Side-chain swaps in an antibody Fv against a HicB family antitoxin

The target was a type II toxin-antitoxin system HicB family antitoxin from Gemmatimonadota, possibly one domain of it: MIEYRGYTGIFEYDEEYEFFSGHIIDTRDGINFEGRTVAELKESMRHAVDDYLEFCEEKGRESPGCG

The starting Fv, numbered sequentially along each chain, was: VH: EVQLQQSGAELVKPGASVKLSCKASGYTFTSYYVYWVKQRPGQGPEWIGEINPFLGLTKFNEKFKSKATLTVDKSSSTAYIQLSSLTSEDSAVYYCSSKHAYFIGLRYTTYWGQGTTLTVSS VL: DVVMTQTPKFLLVSAGDRVTITCKASQSVGNNLAWYQQKPGQSPKLLIYYASNRYTGVPDRFTGSGYGTDFTFTISAVQAEDLAVYFCQQSSPFHITFGGGTKLEIK

A model of the two together, with the target as the first chain:
Amino acid sequence: MIEYRGYTGIFEYDEEYEFFSGHIIDTRDGINFEGRTVAELKESMRHAVDDYLEFCEEKGRESPGCG
Amino acid sequence: EVQLQQSGAELVKPGASVKLSCKASGYTFTSYYVYWVKQRPGQGPEWIGEINPFLGLTKFNEKFKSKATLTVDKSSSTAYIQLSSLTSEDSAVYYCSSKHAYFIGLRYTTYWGQGTTLTVSS
Amino acid sequence: DVVMTQTPKFLLVSAGDRVTITCKASQSVGNNLAWYQQKPGQSPKLLIYYASNRYTGVPDRFTGSGYGTDFTFTISAVQAEDLAVYFCQQSSPFHITFGGGTKLEIK
């Protein structure tokens, strides 16, 4: 598990395609992220959450569960 | 407004390589996958592959793995496809398209470029 | 790979006619199926996503249905402006596949 700005991400390694894939568990909206390394995966999660929050602000929605 | 502006038509000889571009505007470039589609006259489209502009991570249709190389330039918000060892079978219209990289399943948002015609003639 | 078989390849109809186009997937794609319209000389435009949801601004005469392997796209009363090629698209996490297309002409 990894955390960023109050959101929790879970992830697993995809052996067939050789990368990590993950998603956020704290939102009503599906948020995915990925990376070839754990470092990239963490960076991807931060980027996904920041982008999601920016999207929610653009639509005038409250942040934690957005939806 | 969102636009995907593709480079102009190309006429090339067999055996050559070509690089086509797709410039994005009106959205955060690193938040959307860019994927490429080949469409020959009278045939359905074929998905070539996609690139995550934030990470540079690529995924390919196996048919195109040795044919196509996908890259991005984040500073210019431009995606590229390079096609190598060209034959007449590569003559087609090539489209770029974008979809949300992170919350695709919730919001099905897709944008398309106008297409680039590639003609490979002997 | 998922093969999408689209029928028919060609339709010639009159304005006001009902049009039905089908796509069959070689294996289940759930509801991950979209329908596109491509008018002559233009890029594709999304009409239907997740098998049955109309995209923003798409008229009510365009509908989609289906789940798993069998999908149907319908135009309830064809208008002259609907002259186009229509195709389905499935999406999986690692692969995208299109139907072969249906050319719709209006007499």
């Amino acid at each position: 598990m990894i955390e960023y700005r109050g959101y929790t991400g879970i992830f697993e390694y995809d052996e067939e395609y050789e990368f990590f894939s993950g998603h956020i568990i704290d939102t009503r909206d599906g948020i995915n992220f990925e990376g070839r390394t754990v470092a990239e995966l963490k960076e991807s999660m931060r980027h996904a959450v920041d982008d999601y929050l920016e999207f929610c602000e653009e639509k005038g929605r409250e942040s934690p569960g957005c939806g | 407004e969102v636009q995907l502006q593709q480079s102009g038509a190309e006429l090339v000889k067999p055996g050559a390589s070509v690089k086509l571009s797709c410039k994005a505007s009106g959205y955060t470039f690193t938040s959307y996958y860019v994927y490429w589609v080949k469409q020959r006259p009278g045939q359905g489209p074929e998905w070539i592959g996609e690139i995550n502009p934030f990470l540079g991570l690529t995924k390919f249709n196996e048919k195109f793995k040795s044919k196509a190389t996908l890259t991005v330039d984040k500073s210019s918000s431009t995606a590229y496809i390079q096609l190598s060892s060209l034959t007449s079978e590569d003559s087609a219209v090539y489209y770029c398209s974008s979809k949300h990289a992170y919350f695709i399943g919730l919001r099905y948002t897709t944008y398309w470029g106008q297409g680039t015609t590639l003609t490979v003639s002997s | 790979d998922v093969v999408m078989t689209q029928t028919p390849k060609f339709l010639l109809v009159s304005a006001g006619d009902r049009v039905t186009i089908t796509c069959k997937a070689s294996q289940s794609v759930g509801n991950n199926l979209a329908w596109y319209q491509q008018k002559p000389g233009q890029s594709p435009k999304l009409l239907i996503y997740y098998a049955s949801n109309r995209y923003t601004g798409v008229p009510d005469r365009f509908t989609g249905s289906g789940y798993g392997t069998d999908f149907t796209f319908t135009i309830s009363a064809v208008q002259a402006e609907d002259l186009a090629v229509y195709f389905c698209q499935q999406s999986s996490p690692f692969h995208i596949t299109f139907g072969g297309g249906t050319k719709l002409e209006i007499k």

All structures and binding effects here came from a prediction model, and none from a laboratory test.

Step 1 put glutamine in place of VH Asn52, isoleucine in place of VH Phe103 and tyrosine in place of VH Arg107. The variant was predicted to bind about as well as the baseline, the starting design, which stayed. Ile103 kept the packing on target Tyr52 and Phe55 and added Asp29. However, Gln52 lost the hydrogen bond to target Glu34, and Tyr107 gave up contact with target Phe55 while shedding a positive charge near Arg61. Gains and losses may have cancelled.

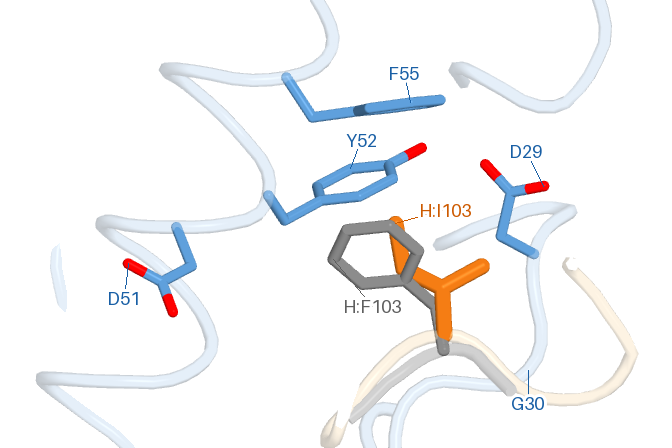
Isoleucine in place of VH Phe103 near target Asp29, Tyr52 and Phe55, with the old side chain gray, the new one orange and target residues blue. These views use one predicted model apiece and draw its polar contacts as dashes; the text counts only contacts that most of the models share.

Step 2 tried isoleucine in place of VH Phe103 alone. The model indicated improved binding, and this became the baseline. Both side chains packed on target Tyr52 and Phe55, and VH Leu55 lost a backbone hydrogen bond to target Arg36, so the contacts did not explain the gain. Perhaps a compact, branched hydrocarbon fitted against those two rings more easily than a third ring did.

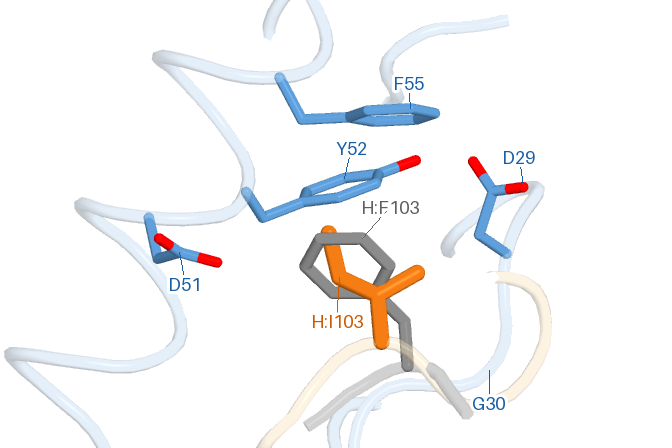
Isoleucine in place of VH Phe103 beside target Tyr52 and Phe55.

Step 3 used histidine in place of VH Phe54 and arginine in place of VH Ile104. Predicted affinity decreased, and the baseline stayed. Phenylalanine had covered target Glu43 and His47, whereas the smaller histidine covered only His47. Arg104 preserved the backbone hydrogen bond to target Gly30 and the packing on Gly30 and Asn32, leaving position 54 as the more visible suspect.

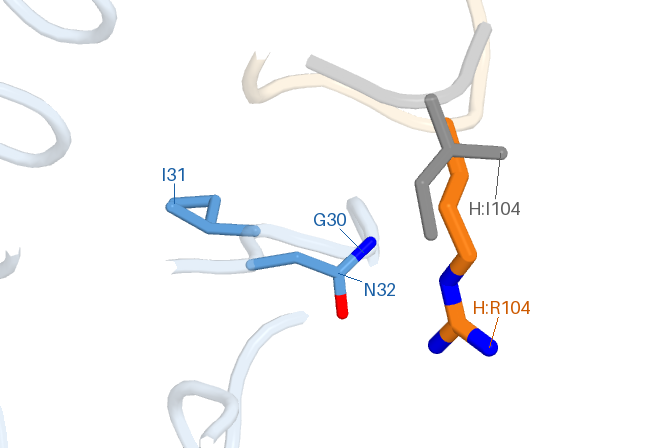
Arginine in place of VH Ile104 beside target Gly30 and Asn32.

In step 4, tyrosine in place of VH Leu57 lowered predicted affinity and was dropped. It retained leucine's packing on target Glu34 and Arg36, reached Phe19 and hydrogen-bonded to Glu34. Those additions did not account for the result, though burying more of a charged surface can cost more in displaced water than a new bond repays.

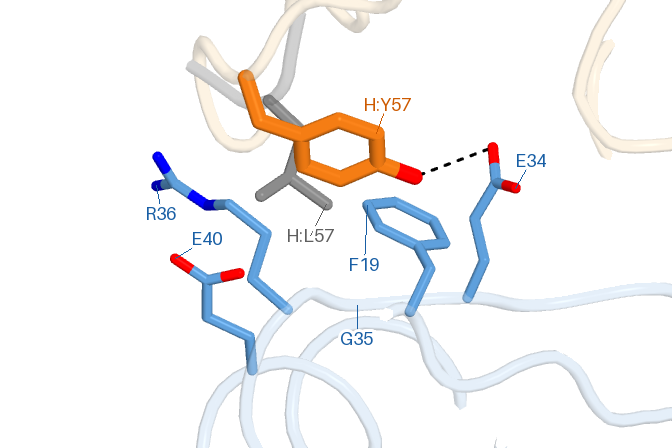
Tyrosine in place of VH Leu57 near target Phe19, Glu34 and Arg36.

Step 5 combined phenylalanine in place of VH Leu55, phenylalanine in place of VH Tyr102 and methionine in place of VH Leu106. This variant was predicted to bind less avidly than the baseline and was set aside. Phe55 in VH added target Ser44 to its contacts with Glu40 and Glu43. Phe102, lacking the hydroxyl, no longer touched target Asp51, and Met106 left target Phe55 for Cys66. Either loss could have mattered.

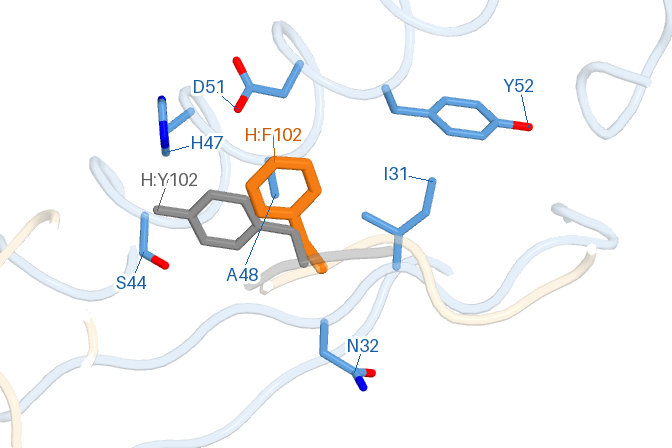
Phenylalanine in place of VH Tyr102 near target Asn32, His47, Ala48 and Asp51.

Step 6 put alanine in place of VH Leu55, tyrosine in place of VH Ile104 and proline in place of VH Leu106. The model pointed to severely impaired binding, and the baseline stayed. No reliable complex emerged, so new contacts could not be read. The two leucines had rested on target Glu40, Glu43 and Phe55, and proline may also have distorted CDR-H3, whose residue 104 had bonded to the backbone of target Gly30.

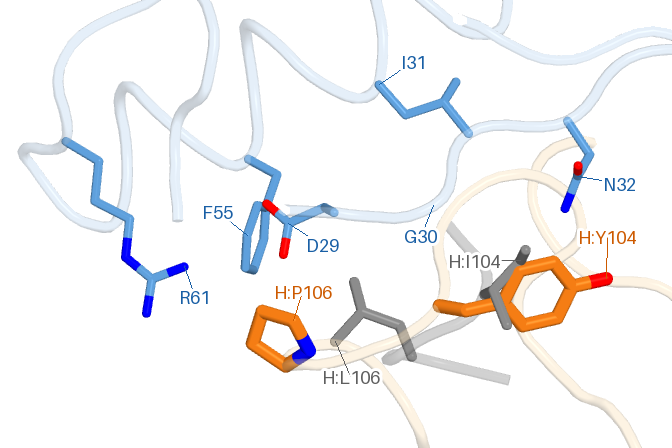
Tyrosine in place of VH Ile104 and proline in place of VH Leu106 near target Gly30, Asn32 and Phe55.

Step 7 brought tyrosine in place of VH Phe54, phenylalanine in place of VH Gly105 and histidine in place of VH Tyr108. Predicted affinity increased, and all three were carried forward. Glycine had made no steady contact, whereas Phe105 packed on target Asp29 and Phe55. Tyr54 still covered target Glu43 and His47, and position 108 remained out of steady contact. Extra nonpolar cover on target Phe55 was a plausible cause, though no swap was isolated.

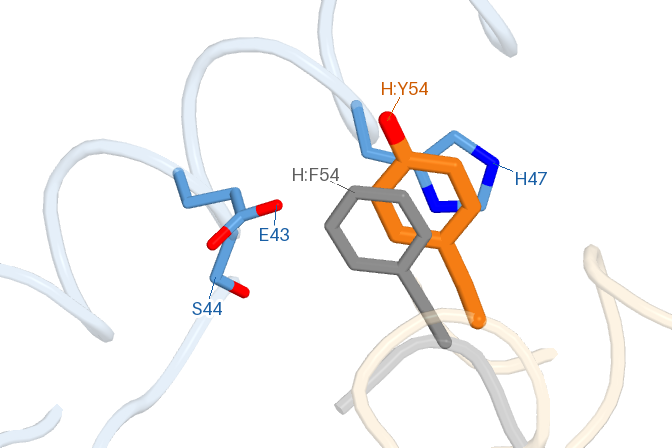
Tyrosine in place of VH Phe54 beside target Glu43 and His47.

In step 8, alanine in place of VH Pro53 with lysine in place of VH Arg107 raised predicted affinity, giving a new baseline. Neither residue at 53 had a steady contact, both at 107 only grazed target Asn32, and VH Tyr54 lost its packing on target Glu43. The contacts offered no explanation, although removing proline might have let CDR-H2 settle differently.

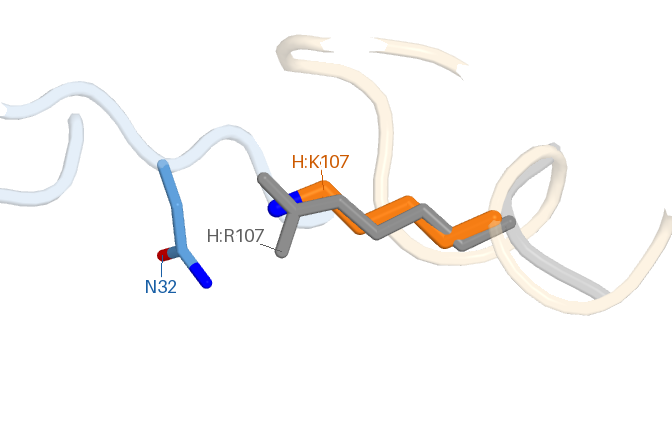
Lysine in place of VH Arg107 near target Asn32.

Step 9 put leucine in place of VH Tyr32, aspartate in place of VH Tyr33 and valine in place of VH Ile104. The variant was predicted to bind more avidly and became the baseline. Position 32 had no steady contact either way, Asp33 gave up a hydrogen bond to target Glu34, and Val104 held target Gly30 but released Asn32. The benefit may have been indirect: VH Tyr54 now packed on and hydrogen-bonded to target Glu43, VH Leu55 touched target Glu40, and VH Glu50 no longer sat near the like-charged target Glu34.

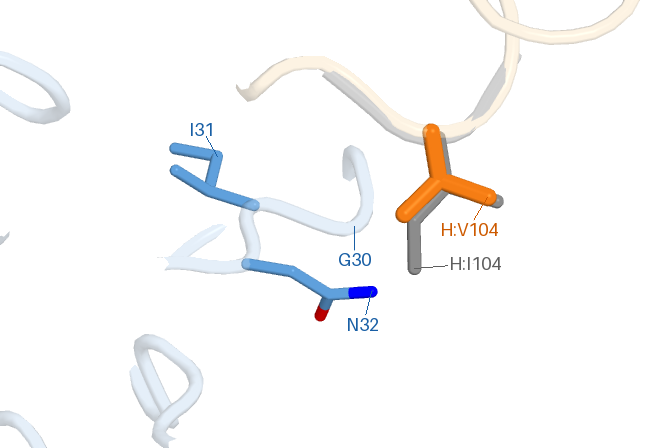
Valine in place of VH Ile104 beside target Gly30 and Asn32.

Step 10 tried arginine in place of VH Tyr54, tyrosine in place of VH Ala101 and asparagine in place of VH Tyr102. Modelled binding was greatly impaired, with no trustworthy complex, and the baseline stayed. The original tyrosines had together covered Glu43, His47, Ala48 and Asp51 on a target helix. Losing both rings while adding bulk at 101, where alanine had just brushed target Asn32, was probably too disruptive.

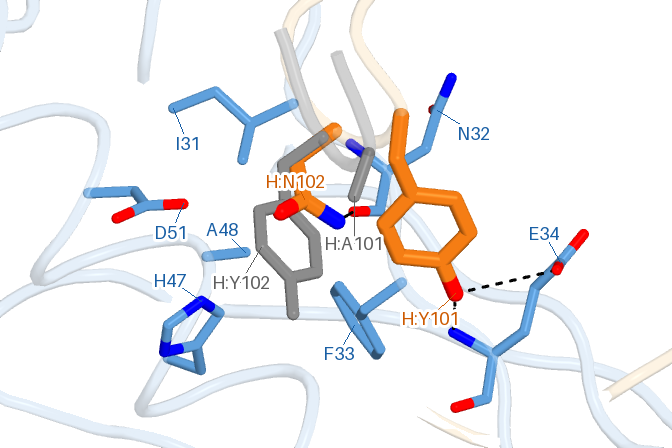
Asparagine in place of VH Tyr102 and tyrosine in place of VH Ala101 near target Asn32, His47 and Asp51.

Step 11 used phenylalanine in place of VH Tyr54, isoleucine in place of VH Val104 and alanine in place of VH Leu106. Predicted affinity fell below the baseline, so none was kept. Ile104 regained target Asn32, but phenylalanine at 54 could not hydrogen-bond to target Glu43, and Ala106 no longer reached target Phe55. The hydroxyl, the leucine or both seemed useful.

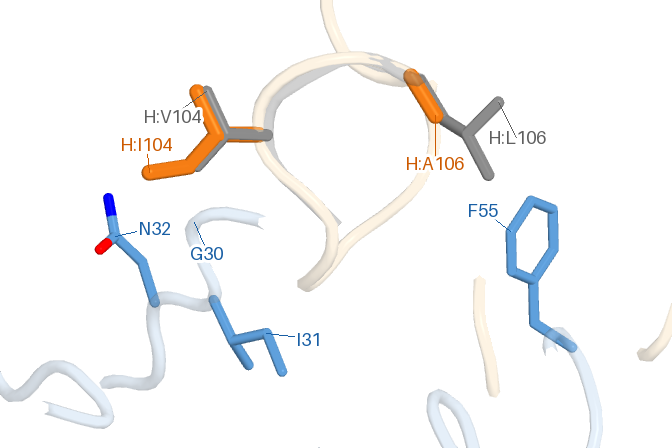
Isoleucine in place of VH Val104 and alanine in place of VH Leu106 near target Gly30, Asn32 and Phe55.

In step 12, histidine in place of VH Tyr54, tryptophan in place of VH Phe105 and arginine in place of VH Lys107 lowered predicted affinity and were discarded. His54 kept the hydrogen bond to target Glu43 but lost the packing on it, and Arg107 lost a faint touch on target Asn32. Trp105 kept its packing and added a hydrogen bond to target Asp29, which apparently did not compensate.

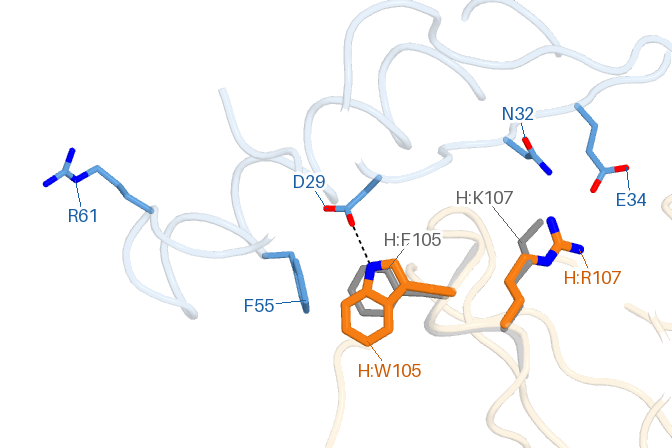
Tryptophan in place of VH Phe105 and arginine in place of VH Lys107 near target Asp29, Asn32 and Phe55.

Step 13 put proline in place of VH Thr30, phenylalanine in place of VH Lys59 and serine in place of VH Ile103. This variant was expected to bind far less avidly and was dropped. The model could not place it with confidence. Thr30 had only skimmed target His47, but Lys59 had formed a salt bridge with target Glu34, and Ile103 had packed on target Tyr52 and Phe55. Phenylalanine has no charge and serine little nonpolar surface, so two anchors were presumably lost together.

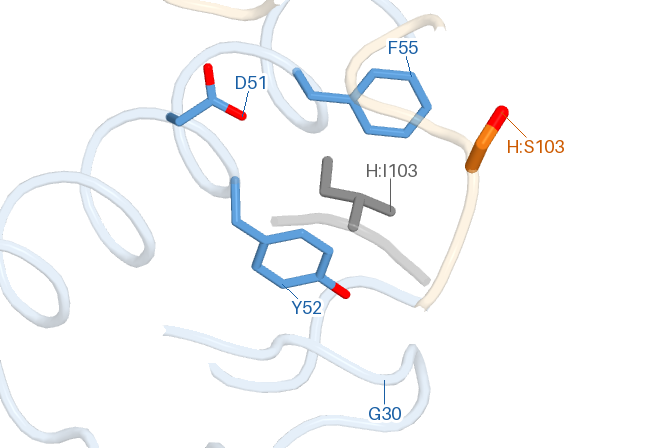
Serine in place of VH Ile103 near target Tyr52 and Phe55, with the variant laid onto the earlier design's pose.

Step 14 tested only isoleucine in place of VH Leu106. The model indicated impaired binding, and leucine stayed. Both isomers packed on target Phe55, so the contacts did not separate them. Isoleucine branches closer to the backbone, which may have suited this part of the loop less well.

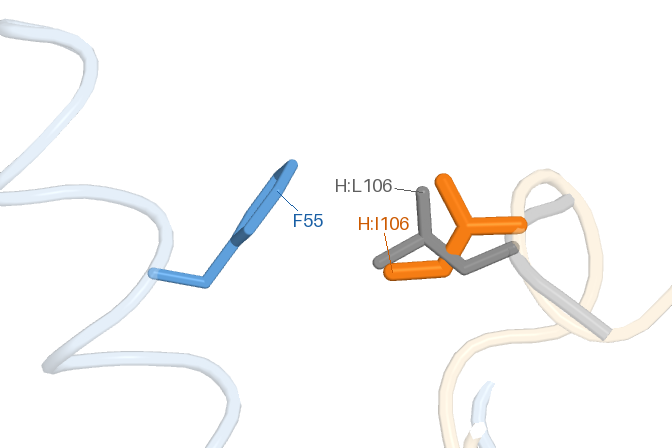
Isoleucine in place of VH Leu106 beside target Phe55.

Step 15 paired proline in place of VH Leu55 with histidine in place of VH Leu57. Predicted affinity decreased sharply, and the baseline stayed. His57 packed on and hydrogen-bonded to target Arg36, which leucine had only grazed, but Pro55 lost the packing on target Glu40, Glu43 and Ser44. The backbone bond from VH Thr58 to target Arg36 also disappeared, suggesting that CDR-H2 had shifted.

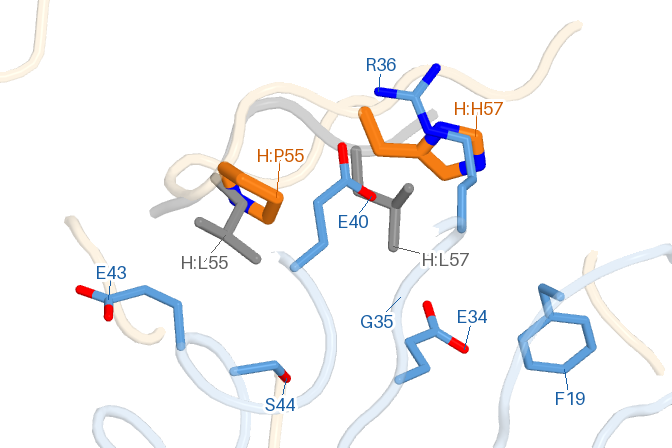
Histidine in place of VH Leu57 and proline in place of VH Leu55 near target Arg36, Glu40, Glu43 and Ser44.

In step 16, aspartate in place of VH Tyr54, phenylalanine in place of VH Tyr102 and isoleucine in place of VL Phe94 greatly lowered predicted affinity and were rejected. Asp54 hydrogen-bonded to target His47 but left Glu43, perhaps repelled by its like charge. Phe102 kept its packing but lost the hydrogen bond to target His47. VL Ile94 touched only target Tyr17, where phenylalanine had also covered Asp14 and Phe19. The blame could not be divided.

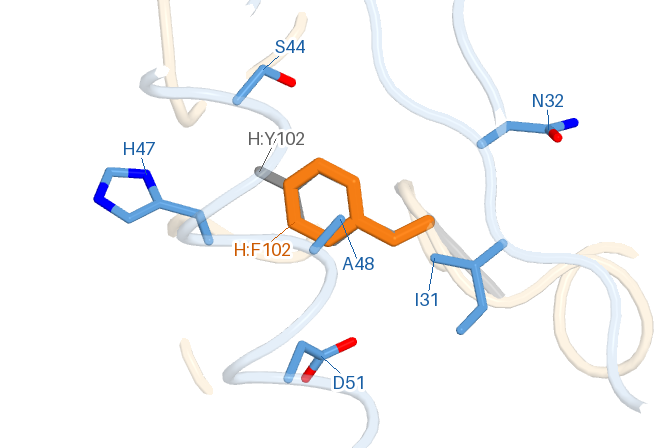
Phenylalanine in place of VH Tyr102 near target Asn32, His47 and Asp51.

Step 17 used tyrosine in place of VH Ser31, histidine in place of VH Val104 and histidine in place of VH Phe105. The variant was expected to bind about as well as the baseline, which was retained. Both histidines preserved their predecessors' contacts. Tyr31 traded serine's hydrogen bond to target Asp51 for one to Glu54 and packed along that helix, but VH His100 also lost its bond to target Asp51. The exchange looked roughly even.

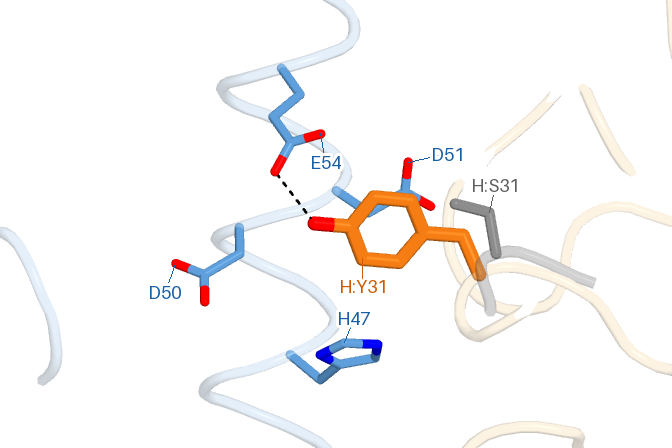
Tyrosine in place of VH Ser31 beside target His47, Asp50, Asp51 and Glu54.

Step 18 put histidine in place of VH Tyr54 and proline in place of VH Val104. Modelled binding was severely impaired, and the baseline stayed. His54 kept tyrosine's contacts this time. Proline has no backbone NH, and the hydrogen bond to target Gly30 vanished, as did the packing of VH Tyr102 on target Asp51 and VH Ile103 on target Phe55. A displaced CDR-H3 was the likelier cause.

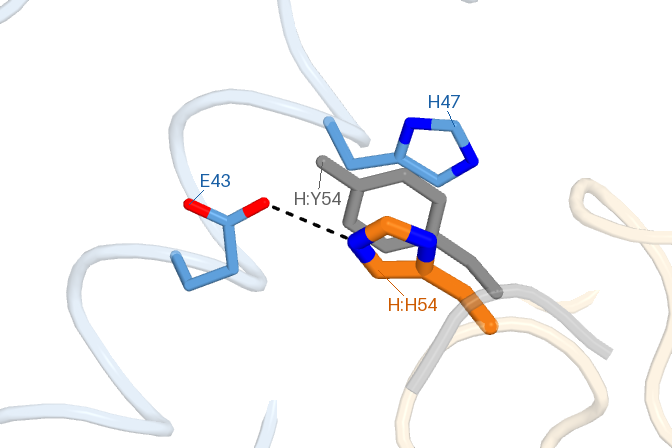
Histidine in place of VH Tyr54 beside target Glu43 and His47.

The best design overall came from step 9 and was predicted to bind far better than the start, with a confidently modelled interface. It carried VH Leu32, Asp33, Ala53, Tyr54, Ile103, Val104, Phe105, Lys107 and His108, with VL unchanged: VH: EVQLQQSGAELVKPGASVKLSCKASGYTFTSLDVYWVKQRPGQGPEWIGEINAYLGLTKFNEKFKSKATLTVDKSSSTAYIQLSSLTSEDSAVYYCSSKHAYIVFLKHTTYWGQGTTLTVSS VL: DVVMTQTPKFLLVSAGDRVTITCKASQSVGNNLAWYQQKPGQSPKLLIYYASNRYTGVPDRFTGSGYGTDFTFTISAVQAEDLAVYFCQQSSPFHITFGGGTKLEIK

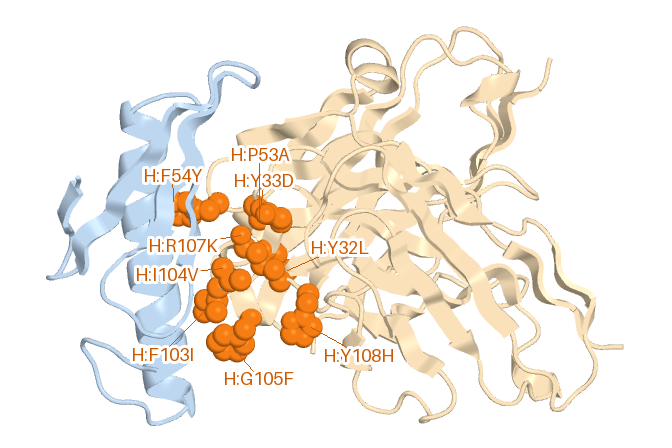
The whole final complex, with the target pale blue, the binder pale orange and side chains differing from the start as orange spheres.

The predictions favored a CDR-H3 that bonded backbone to backbone with the target, through VH Tyr102 to target Asn32 and VH Val104 to target Gly30. Several side chains at 104 preserved that bond, but proline did not. Around target Tyr52 and Phe55, they favored nonpolar cover from VH Ile103, Phe105 and Leu106. Single swaps supported isoleucine over phenylalanine at 103 and leucine over isoleucine at 106, while histidine at 105 appeared tolerable.

Along the target helix from Glu40 to Asp51, they favored tyrosines at VH 54 and 102, which could both pack and hydrogen-bond, leucine at VH 55, and polar partners for Asp51 at VH Ser31 and His100. The best design also kept the positive VH Lys59 against target Glu34, the VH Thr58 backbone on target Arg36, and the aromatic VL Phe94 on target Asp14, Tyr17 and Phe19.

The predictions argued against tyrosine at VH 57 and, with less certainty because the swaps came in groups, against proline at VH 55, 104 or 106, charged residues at VH 54, and small polar residues at VH 102 or 103. Extra contacts alone were no guarantee of better predicted binding.